# Tracing mutations in a minibinder against a Tox-MPTase4 protein

The target was a Tox-MPTase4 domain-containing protein from Lysinibacillus odysseyi, with the sequence: MAKKLDEKIGGKGAGNSRLPDHMLGKNDADPFRDIYGPGRLSHPEEWESIIKKTKEAGVEVRILDRDIMAYAPKGNGPGQLNIYENASISALRHEYQHFLDDMSKGYPKLEVTYEFKNRIIMELRAYMVEIKEAERIGNKALAEQLWNNYRAERQYLIDAFGPINE

The starting design was a helical minibinder of 82 residues: MFFYVLPEVMLYYNQVKKYVTDEEDKKELAKILEDVEEIVEKKDEDGDEEKYTKELEELLEKLKKLRRKYRKEIRRERRRRR

Predicted complex (target, then binder):
């Protein structure tokens, strides 16, 4: 799941990314970066532990110098984890939760993973990891920002693909 | 970029699949899914993400055309739920 917009794309067309329409105009996809800075500096042991665990599980791990954070399921085994080198530990925890969900379900086919209802639940779980940390440190504004990010993504899914067929 | 397009492809596929009734459109959907699976595998093998992102975008456009063909059925159900 892609979590972060590259704010430096404006005007230059750097060729780094062409974002889907629903990601355009999104602000501050990694608000914990203002709090913790890069996760590899603020939480080096946890940062390295997550990368080690995902590699040991067979996930293809890539470290990028562009602001892209995403765990991408493959539908037939462990997926691919893309890590912006200066993302916060919270952004990495978010994508790690997507990996844990994929693994715990036995790496289901892509049709299953991207069923509308499953996508909404998967994102809620990943955002809850971040929201709980914001609440633990007593930062209500940060928790509200993270709730807003989740609601924006959920609303996009509802607008484009709702109602849910359940 | 690949990681932004693939979820959209699969979300559109799953939506369109529920409403398609024409047998030729069903065959097109089956081919699209097969192509997605092949694209994911080939991207793993050769790592050329830009090439495979463009291929996914082409599949996404095919899905958007199918969605437009069935848009009345899709919009009718969305209104009942809202």
């Amino acid at each position: 799941m892609a979590k972060k917009l590259d704010e430096k794309i404006g005007g230059k067309g750097a060729g780094n990314s062409r974002l889907p329409d629903h990601m355009l105009g999104k602000n501050d996809a990694d608000p914990f970066r203002d709090i913790y800075g890069p996760g590899r500096l603020s939480h080096p042991e946890e940062w390295e532990s997550i990368i080690k665990k995902t590699k040991e599980a067979g996930v293809e791990v890539r470290i990028l110098d562009r602001d892209i954070m995403a765990y991408a399921p493959k539908g037939n085994g462990p997926g691919q984890l893309n890590i912006y080198e200066n993302a916060s530990i919270s952004a990495l925890r978010h994508e790690y939760q997507h990996f844990l969900d994929d693994m715990s379900k036995g790496y289901p086919k892509l049709e299953v993973t991207y069923e509308f209802k499953n996508r909404i639940i998967m994102e809620l779980r990943a955002y809850m990891v971040e929201i709980k940390e914001a609440e633990r440190i007593g930062n209500k504004a940060l928790a509200e920002q993270l709730w807003n990010n989740y609601r924006a993504e959920r609303q996009y899914l509802i607008d484009a693909f709702g109602p849910i067929n359940e | 970029m690949f990681f932004y397009v693939l979820p959209e492809v699969m979300l559109y596929y799953n939506q369109v699949k529920k409403y398609v009734t024409d047998e030729e459109d069903k065959k097109e959907l089956a081919k699209i899914l097969e192509d997605v699976e092949e694209i994911v595998e080939k991207k793993d093998e050769d790592g050329d993400e830009e090439k495979y992102t463009k291929e996914l975008e082409e599949l996404l456009e095919k899905l958007k055309k199918l969605r437009r063909k069935y848009r009345k059925e899709i919009r009718r159900e969305r209104r009942r739920r809202r």

The binder's first helix lay against a largely hydrophobic target surface formed by L110, Y114, L157 and F161. Its second helix passed the charged target residues E60, R62, K74 and E111, while the third reached R62, Q80 and the backbone around A160.

All structures and outcomes here were computed, not measured. Mutations always refer to the binder, and each variant was built on and compared with the incumbent, the best design up to that point.

## P7V + E49D + R67Q

P7V + E49D + R67Q ranked far lower than the starting design. Binder P7 had rested on target Y114, E49 had formed a salt bridge with target R62 and a hydrogen bond to Q80, and R67 had bonded to the target's A160 backbone. The shorter side chains at 49 and 67 may have fallen short of their partners, but the variant had no reliable pose to confirm this.

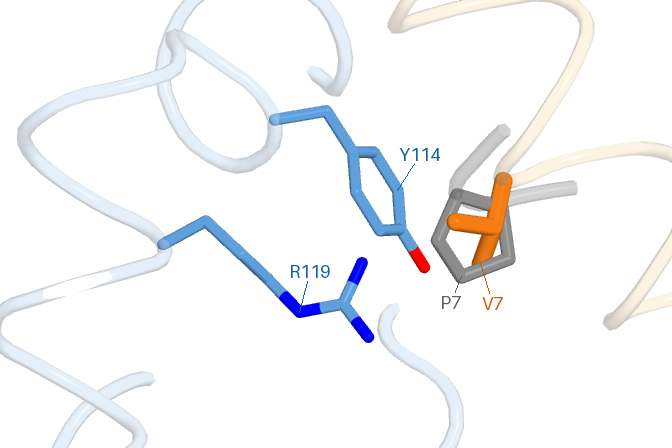
P7V near target Y114 and R119, with the old side chain in gray, the new one in orange and target residues in blue. Each close-up shows one of several predicted models, with close polar atoms joined by dashes; the text goes by what most predictions agree on, which may be fewer bonds.

## L11I + K43Y + E49R

Predicted binding was much weaker with L11I + K43Y + E49R. Binder L11 had packed against target L157 and F161, where isoleucine's branch near the backbone might fit differently. K43Y removed a positive charge near target R62, but E49R put one in place of that arginine's acidic partner. Repulsion was plausible, although no dependable complex emerged and no single cause could be identified.

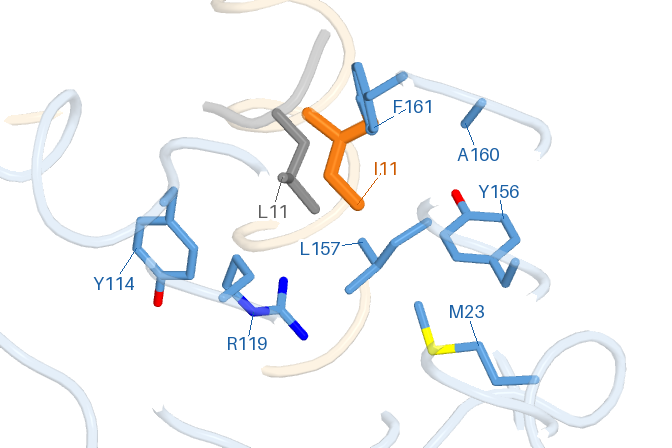
L11I among target residues including Y114, L157 and F161.

## E37Y + K43I + R81G

The calculation strongly disfavored E37Y + K43I + R81G. In the incumbent, binder E37 sat near the like-charged target E111, K43 sat near target R62, and R81 only grazed target P163, I164 and N165. Removing like-charge pairs should ordinarily help, so these contacts did not explain the result, and the variant's placement was too uncertain to interpret.

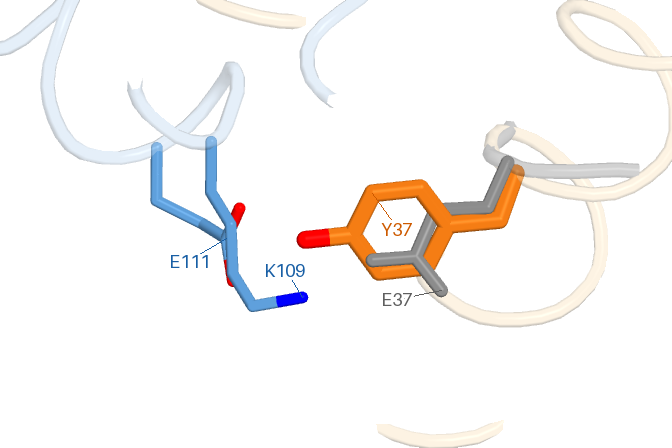
E37Y near target K109 and E111, with the variant laid onto the earlier design's pose.

## R78K

R78K left predicted binding about the same. In the third helix, arginine had hydrogen-bonded to the target backbone at D159 and G162 and leaned on P163. Lysine bonded to the backbone at D159 and A160, and binder L11 gained contact with target F116. Either basic side chain could apparently serve the backbone carbonyls here. The starting design remained the incumbent.

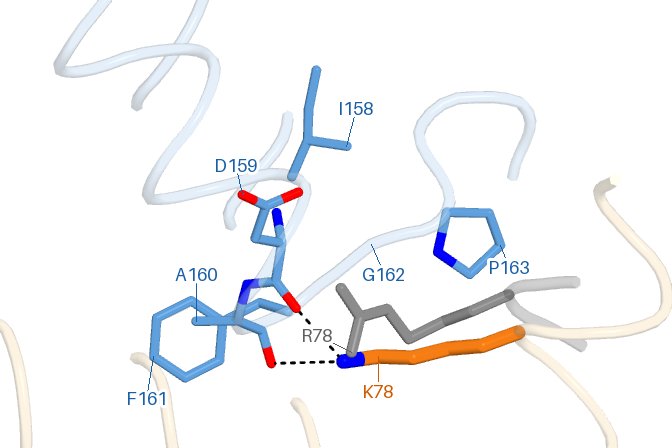
R78K beside the target segment from I158 to P163.

## F2Y + Q15L + K43N

F2Y + Q15L + K43N was predicted to improve binding and became the incumbent. Position 2 had no persistent target contact before or after. Leucine at 15 gave up glutamine's hydrogen bond to the target's A160 backbone but kept the packing on F161, a suitable partner for a nonpolar side chain. Asparagine at 43 removed the like charge beside target R62 and brushed Q80.

Elsewhere, binder E8 and L11 gained packing on target Y156 and F116, respectively, while binder L6 left target L110. Hydrophobic packing and reduced repulsion could both have contributed.

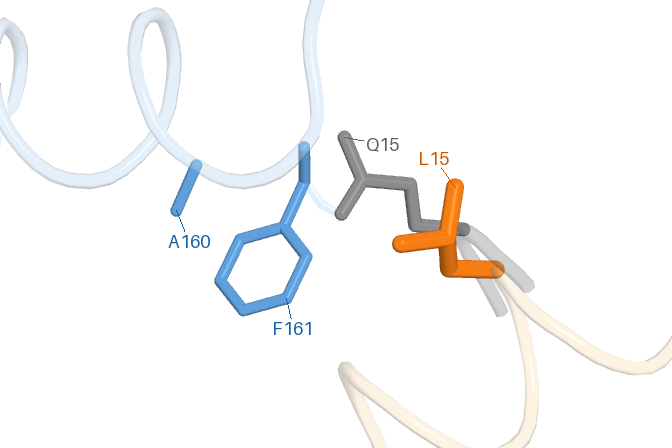
Q15L next to target A160 and F161.

## F3P

Predicted affinity rose again with F3P, which was carried forward. The phenylalanine had spread across target I68, A70, A72, Q80 and N82, whereas proline touched only A70. The pose shifted, and binder Y4 gained packing on target R18 and A70. Proline is often well accommodated at the start of a helix, and its compact ring may have let the binder settle differently against the target's strands.

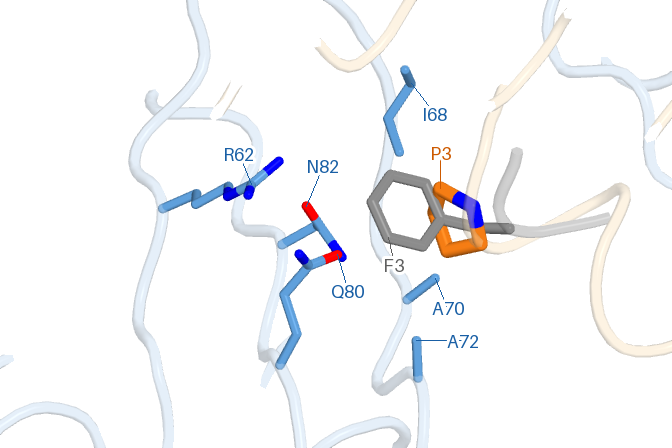
F3P facing target residues including I68, A70, A72, Q80 and N82.

## R78K on the F3P background

On this incumbent, R78K made no clear difference to the ranking and was not kept. Lysine retained the hydrogen bond to the target's D159 backbone but lacked arginine's contacts with A160 and P163. As the pose shifted, binder Y4 gained a bond to the backbone of target S17, and binder R81 lost its packing on target P163. The gains and losses may have offset each other.

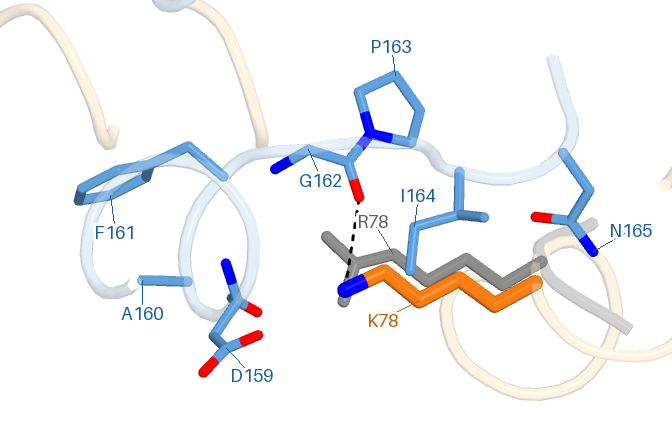
R78K alongside the target segment from D159 to N165.

## M10L + Y12E + N14Y

M10L + Y12E + N14Y was predicted to impair binding severely. Binder M10 had packed on target L110, E111 and Y114, Y12 had covered target F161, and N14 had hydrogen-bonded to the target backbone at E111 and Y114. The mutations swapped a flexible side chain for a branched one, an aromatic ring for a charge, and a small amide for a bulky ring. Any of these could have disturbed the first helix's fit, but no credible pose was available to distinguish them.

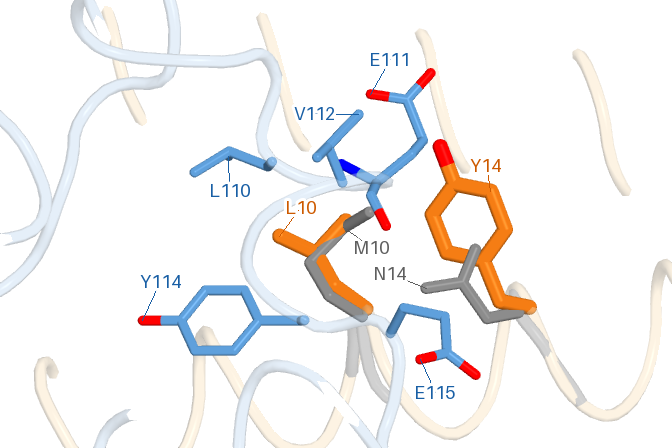
N14Y and M10L near target L110, E111 and Y114, with the variant laid onto the earlier design's pose.

## M1Y + V40E + R67I

M1Y + V40E + R67I ranked lower than the incumbent. Tyrosine at 1 packed on target L64, R66, I68 and N82, where methionine had only skimmed I68. Glutamate at 40 touched target K74, as valine had, without forming a salt bridge. Isoleucine at 67 lost arginine's faint contact with target A160.

Binder R81 also left target P163, and binder E37 was no longer close to target E111. These changes did not clearly explain the decline, but extra packing at the terminus had not ensured a better rank.

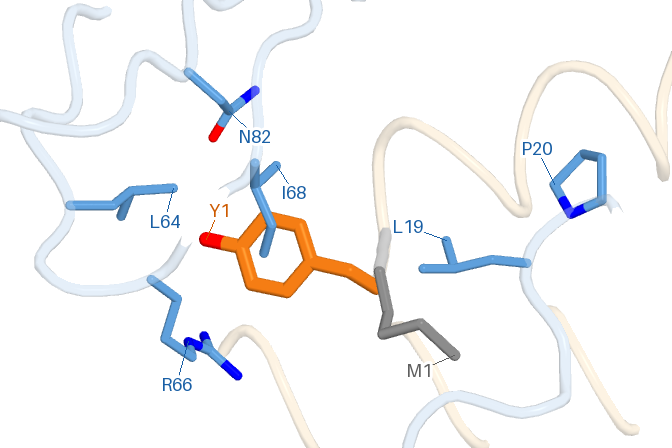
M1Y among target residues including L64, R66, I68 and N82.

## E37Y + D44S + R78K

Predicted binding was stronger with E37Y + D44S + R78K, making it the new incumbent. Tyrosine at 37 replaced the like-charge pairing with target E111 by a hydrogen bond, packed on target G75 and L110, and bonded to the L110 backbone. Serine at 44 gave up aspartate's salt bridge to target K74 and its unfavorable proximity to E60, hydrogen-bonding to both instead. Lysine at 78 kept the bond to the target's D159 backbone and traded A160 and P163 for I164. Binder Y4 lost its packing on target R18, L19 and P20.

Since R78K alone had changed little, the second-helix mutations were the likelier source of the gain, perhaps by replacing repulsion with hydrogen bonds. E37Y had also appeared in a strongly disfavored variant, so it was no guarantee by itself.

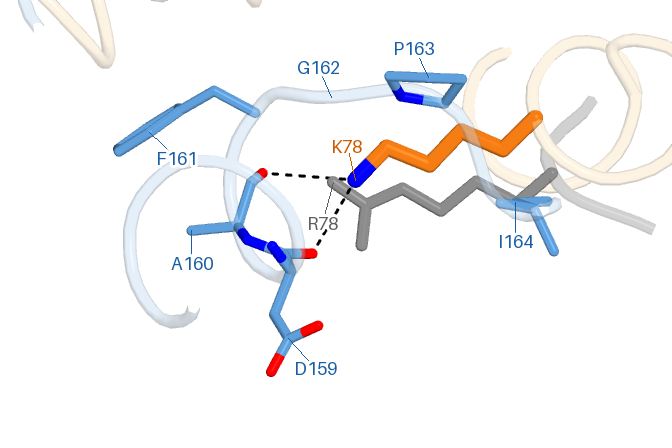
R78K against the target segment from D159 to I164.

## R81I

R81I ranked about level with the incumbent and was not adopted. Near the binder's C terminus, isoleucine packed on target P163, where arginine had lightly touched I164 and N165. Binder K78 lost its packing on target I164, so one peripheral contact seemed simply to replace another.

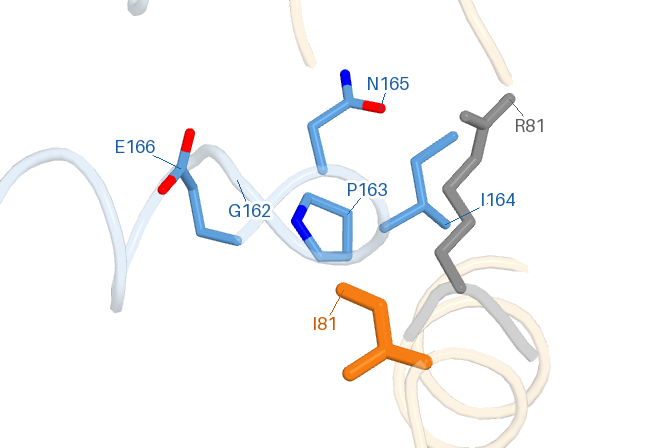
R81I near target P163, I164 and N165.

## M1S + E49H + R82S

Predicted affinity was essentially unchanged by M1S + E49H + R82S, and the incumbent stayed. Position 1 moved from target D6 to I68, and position 82 remained free of stable contacts. Binder E49, by now paired with target R66, gave way to a histidine that packed on target R62 and hydrogen-bonded to R62, Q80 and N82.

The backbone of binder G47 gained a bond to target R62, while binder S44 lost its bond to target E60. The new polar network apparently made up for the lost salt bridge.

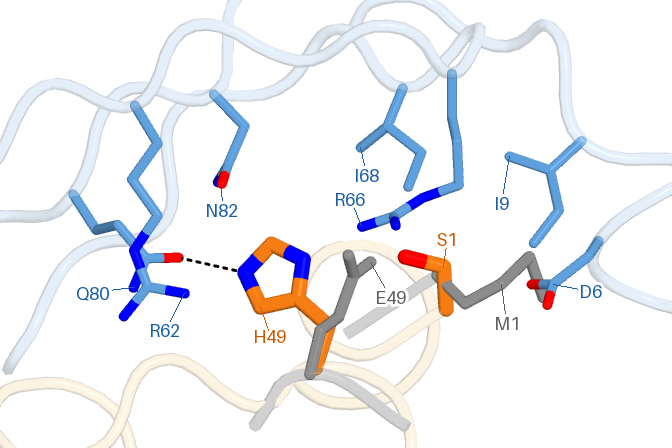
E49H and M1S with target residues including D6, R62, R66, I68, Q80 and N82.

## L11P + G47A + E57D

L11P + G47A + E57D ranked far below the incumbent. Leucine at 11 had packed on target F116, L157 and F161, while proline reached only Y114 and F161. Position 47 lost a glancing contact with target R62, and position 57 left target L5.

The pose shifted. Binder Y2 and L6 gained packing on target Q80 and Y114, respectively, but hydrogen bonds from binder Y4, N14 and N43 to target M69, Y114 and R62 disappeared. Proline was the leading suspect because, unlike at position 3, it interrupted the body of a helix, though it was not tested alone.

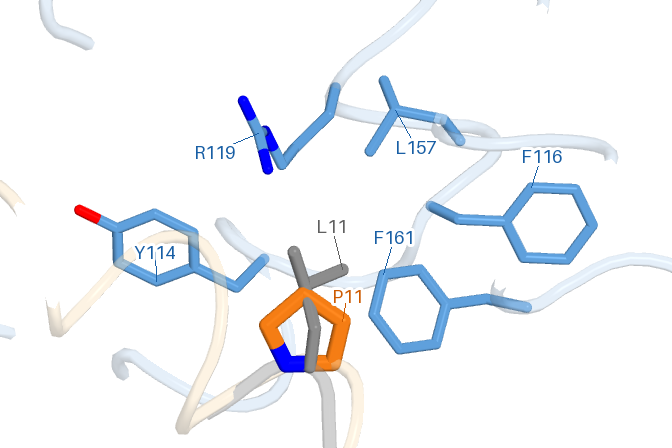
L11P among target Y114, F116, R119, L157 and F161.

## P7I

The calculation was indifferent to P7I, so proline stayed. Isoleucine preserved the packing on target Y114 and extended it to R119. Either nonpolar side chain seemed adequate against the aromatic ring, which suggested that the earlier P7V combination had not suffered merely from losing proline.

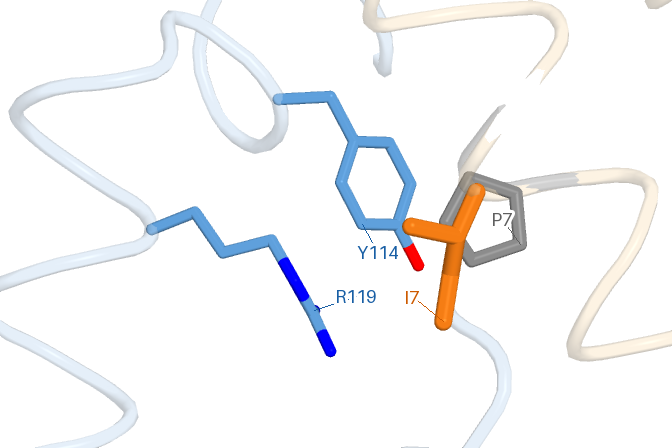
P7I beside target Y114 and R119.

## Y4F

Y4F had little effect on predicted binding and was not retained. Tyrosine had packed on target I9, I68 and A70 and hydrogen-bonded to the M69 backbone. Phenylalanine, lacking the hydroxyl, lost that bond and packed on target K3, K4 and I68. The hydrogen bond therefore appeared dispensable.

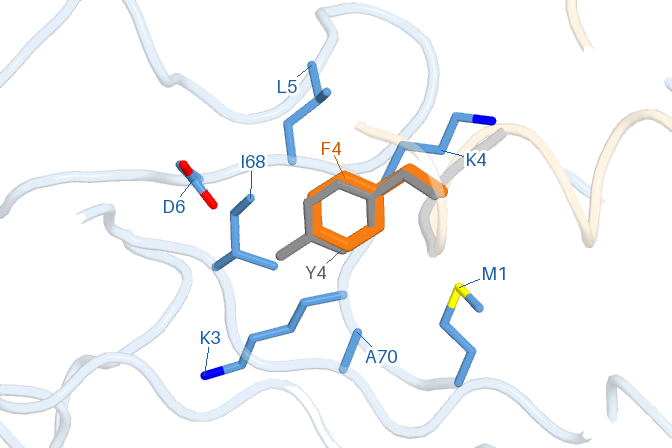
Y4F with target residues including K3, K4, I68 and A70.

## Y4L + E50D + K78E

Y4L + E50D + K78E ranked roughly even with the incumbent, which remained in place. Leucine at 4 gave up tyrosine's contacts for a light touch on target R18 and A70, and position 50 stayed out of steady contact. Glutamate at 78, unable to donate a hydrogen bond as lysine had, lost target D159 and I164. The pose shifted and binder L11 gained packing on target Y114, possibly compensating.

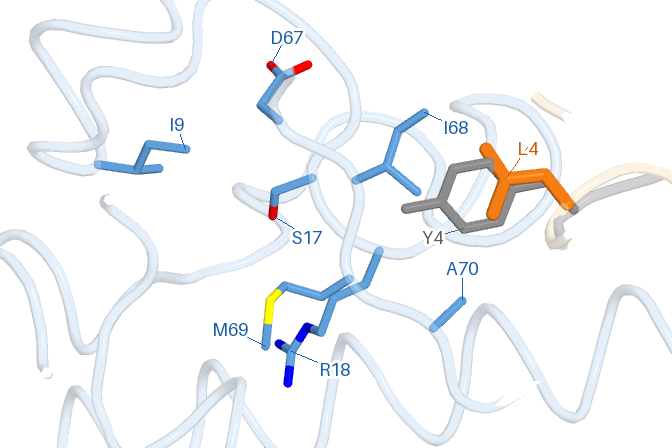
Y4L among target residues including R18, I68, M69 and A70.

## Y4L

Y4L alone also left predicted affinity about where it was and was set aside. Leucine only grazed target S17 and A70, losing the bond to M69 and the close packing on I9, I68 and A70. The contacts did not explain why this cost so little, but an aromatic ring did not appear necessary here.

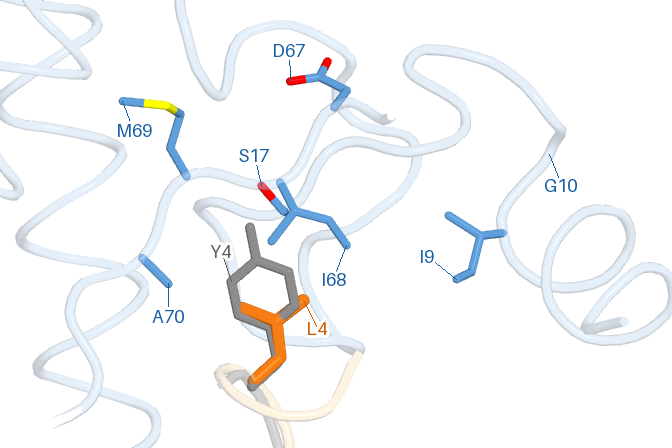
Y4L near target I9, S17, I68, M69 and A70.

## The resulting design

The best design carried F2Y + F3P + Q15L + E37Y + K43N + D44S + R78K. It ranked far higher than the start, and its interface was predicted with confidence.

Its sequence was: MYPYVLPEVMLYYNLVKKYVTDEEDKKELAKILEDVYEIVEKNSEDGDEEKYTKELEELLEKLKKLRRKYRKEIRREKRRRR

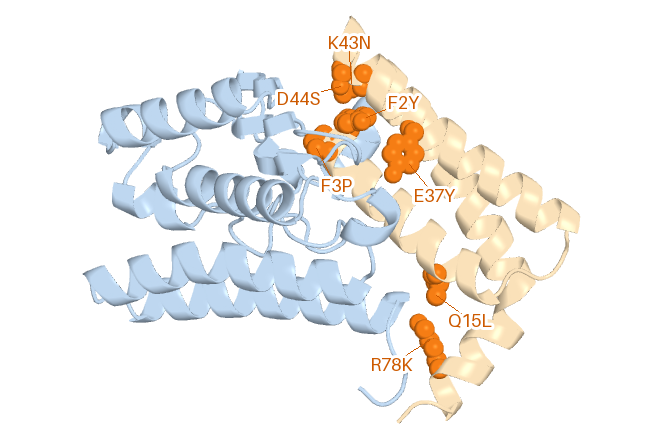
The whole final complex, with the target in pale blue, the binder in pale orange and side chains that differ from the start as orange spheres.

## What this target wants from a binder

The predictions favored an unbroken first helix with nonpolar side chains on the target's hydrophobic surface. Binder M10 covered target L110 and Y114, L11 met F116, L157 and F161, and Y12 and L15 added packing on F161. Binder E8 hydrogen-bonded to target Y156, and N14 to the target backbone. Proline was preferred to phenylalanine at 3, while proline or isoleucine served at 7.

Along the second helix, the favored combinations placed neutral hydrogen-bonding residues beside the target's charges: binder Y37 at target E111, N43 near R62, and S44 at E60 and K74. Position 49 accepted glutamate or, in one combination, histidine. Positions 4, 78 and 81 were tolerant and offered little gain alone.

The calculations argued for avoiding like charges across the interface, proline in the middle of the first helix, and simultaneous changes at 10, 12 and 14. Because these warnings came from combined mutations, the part played by each residue remained an inference.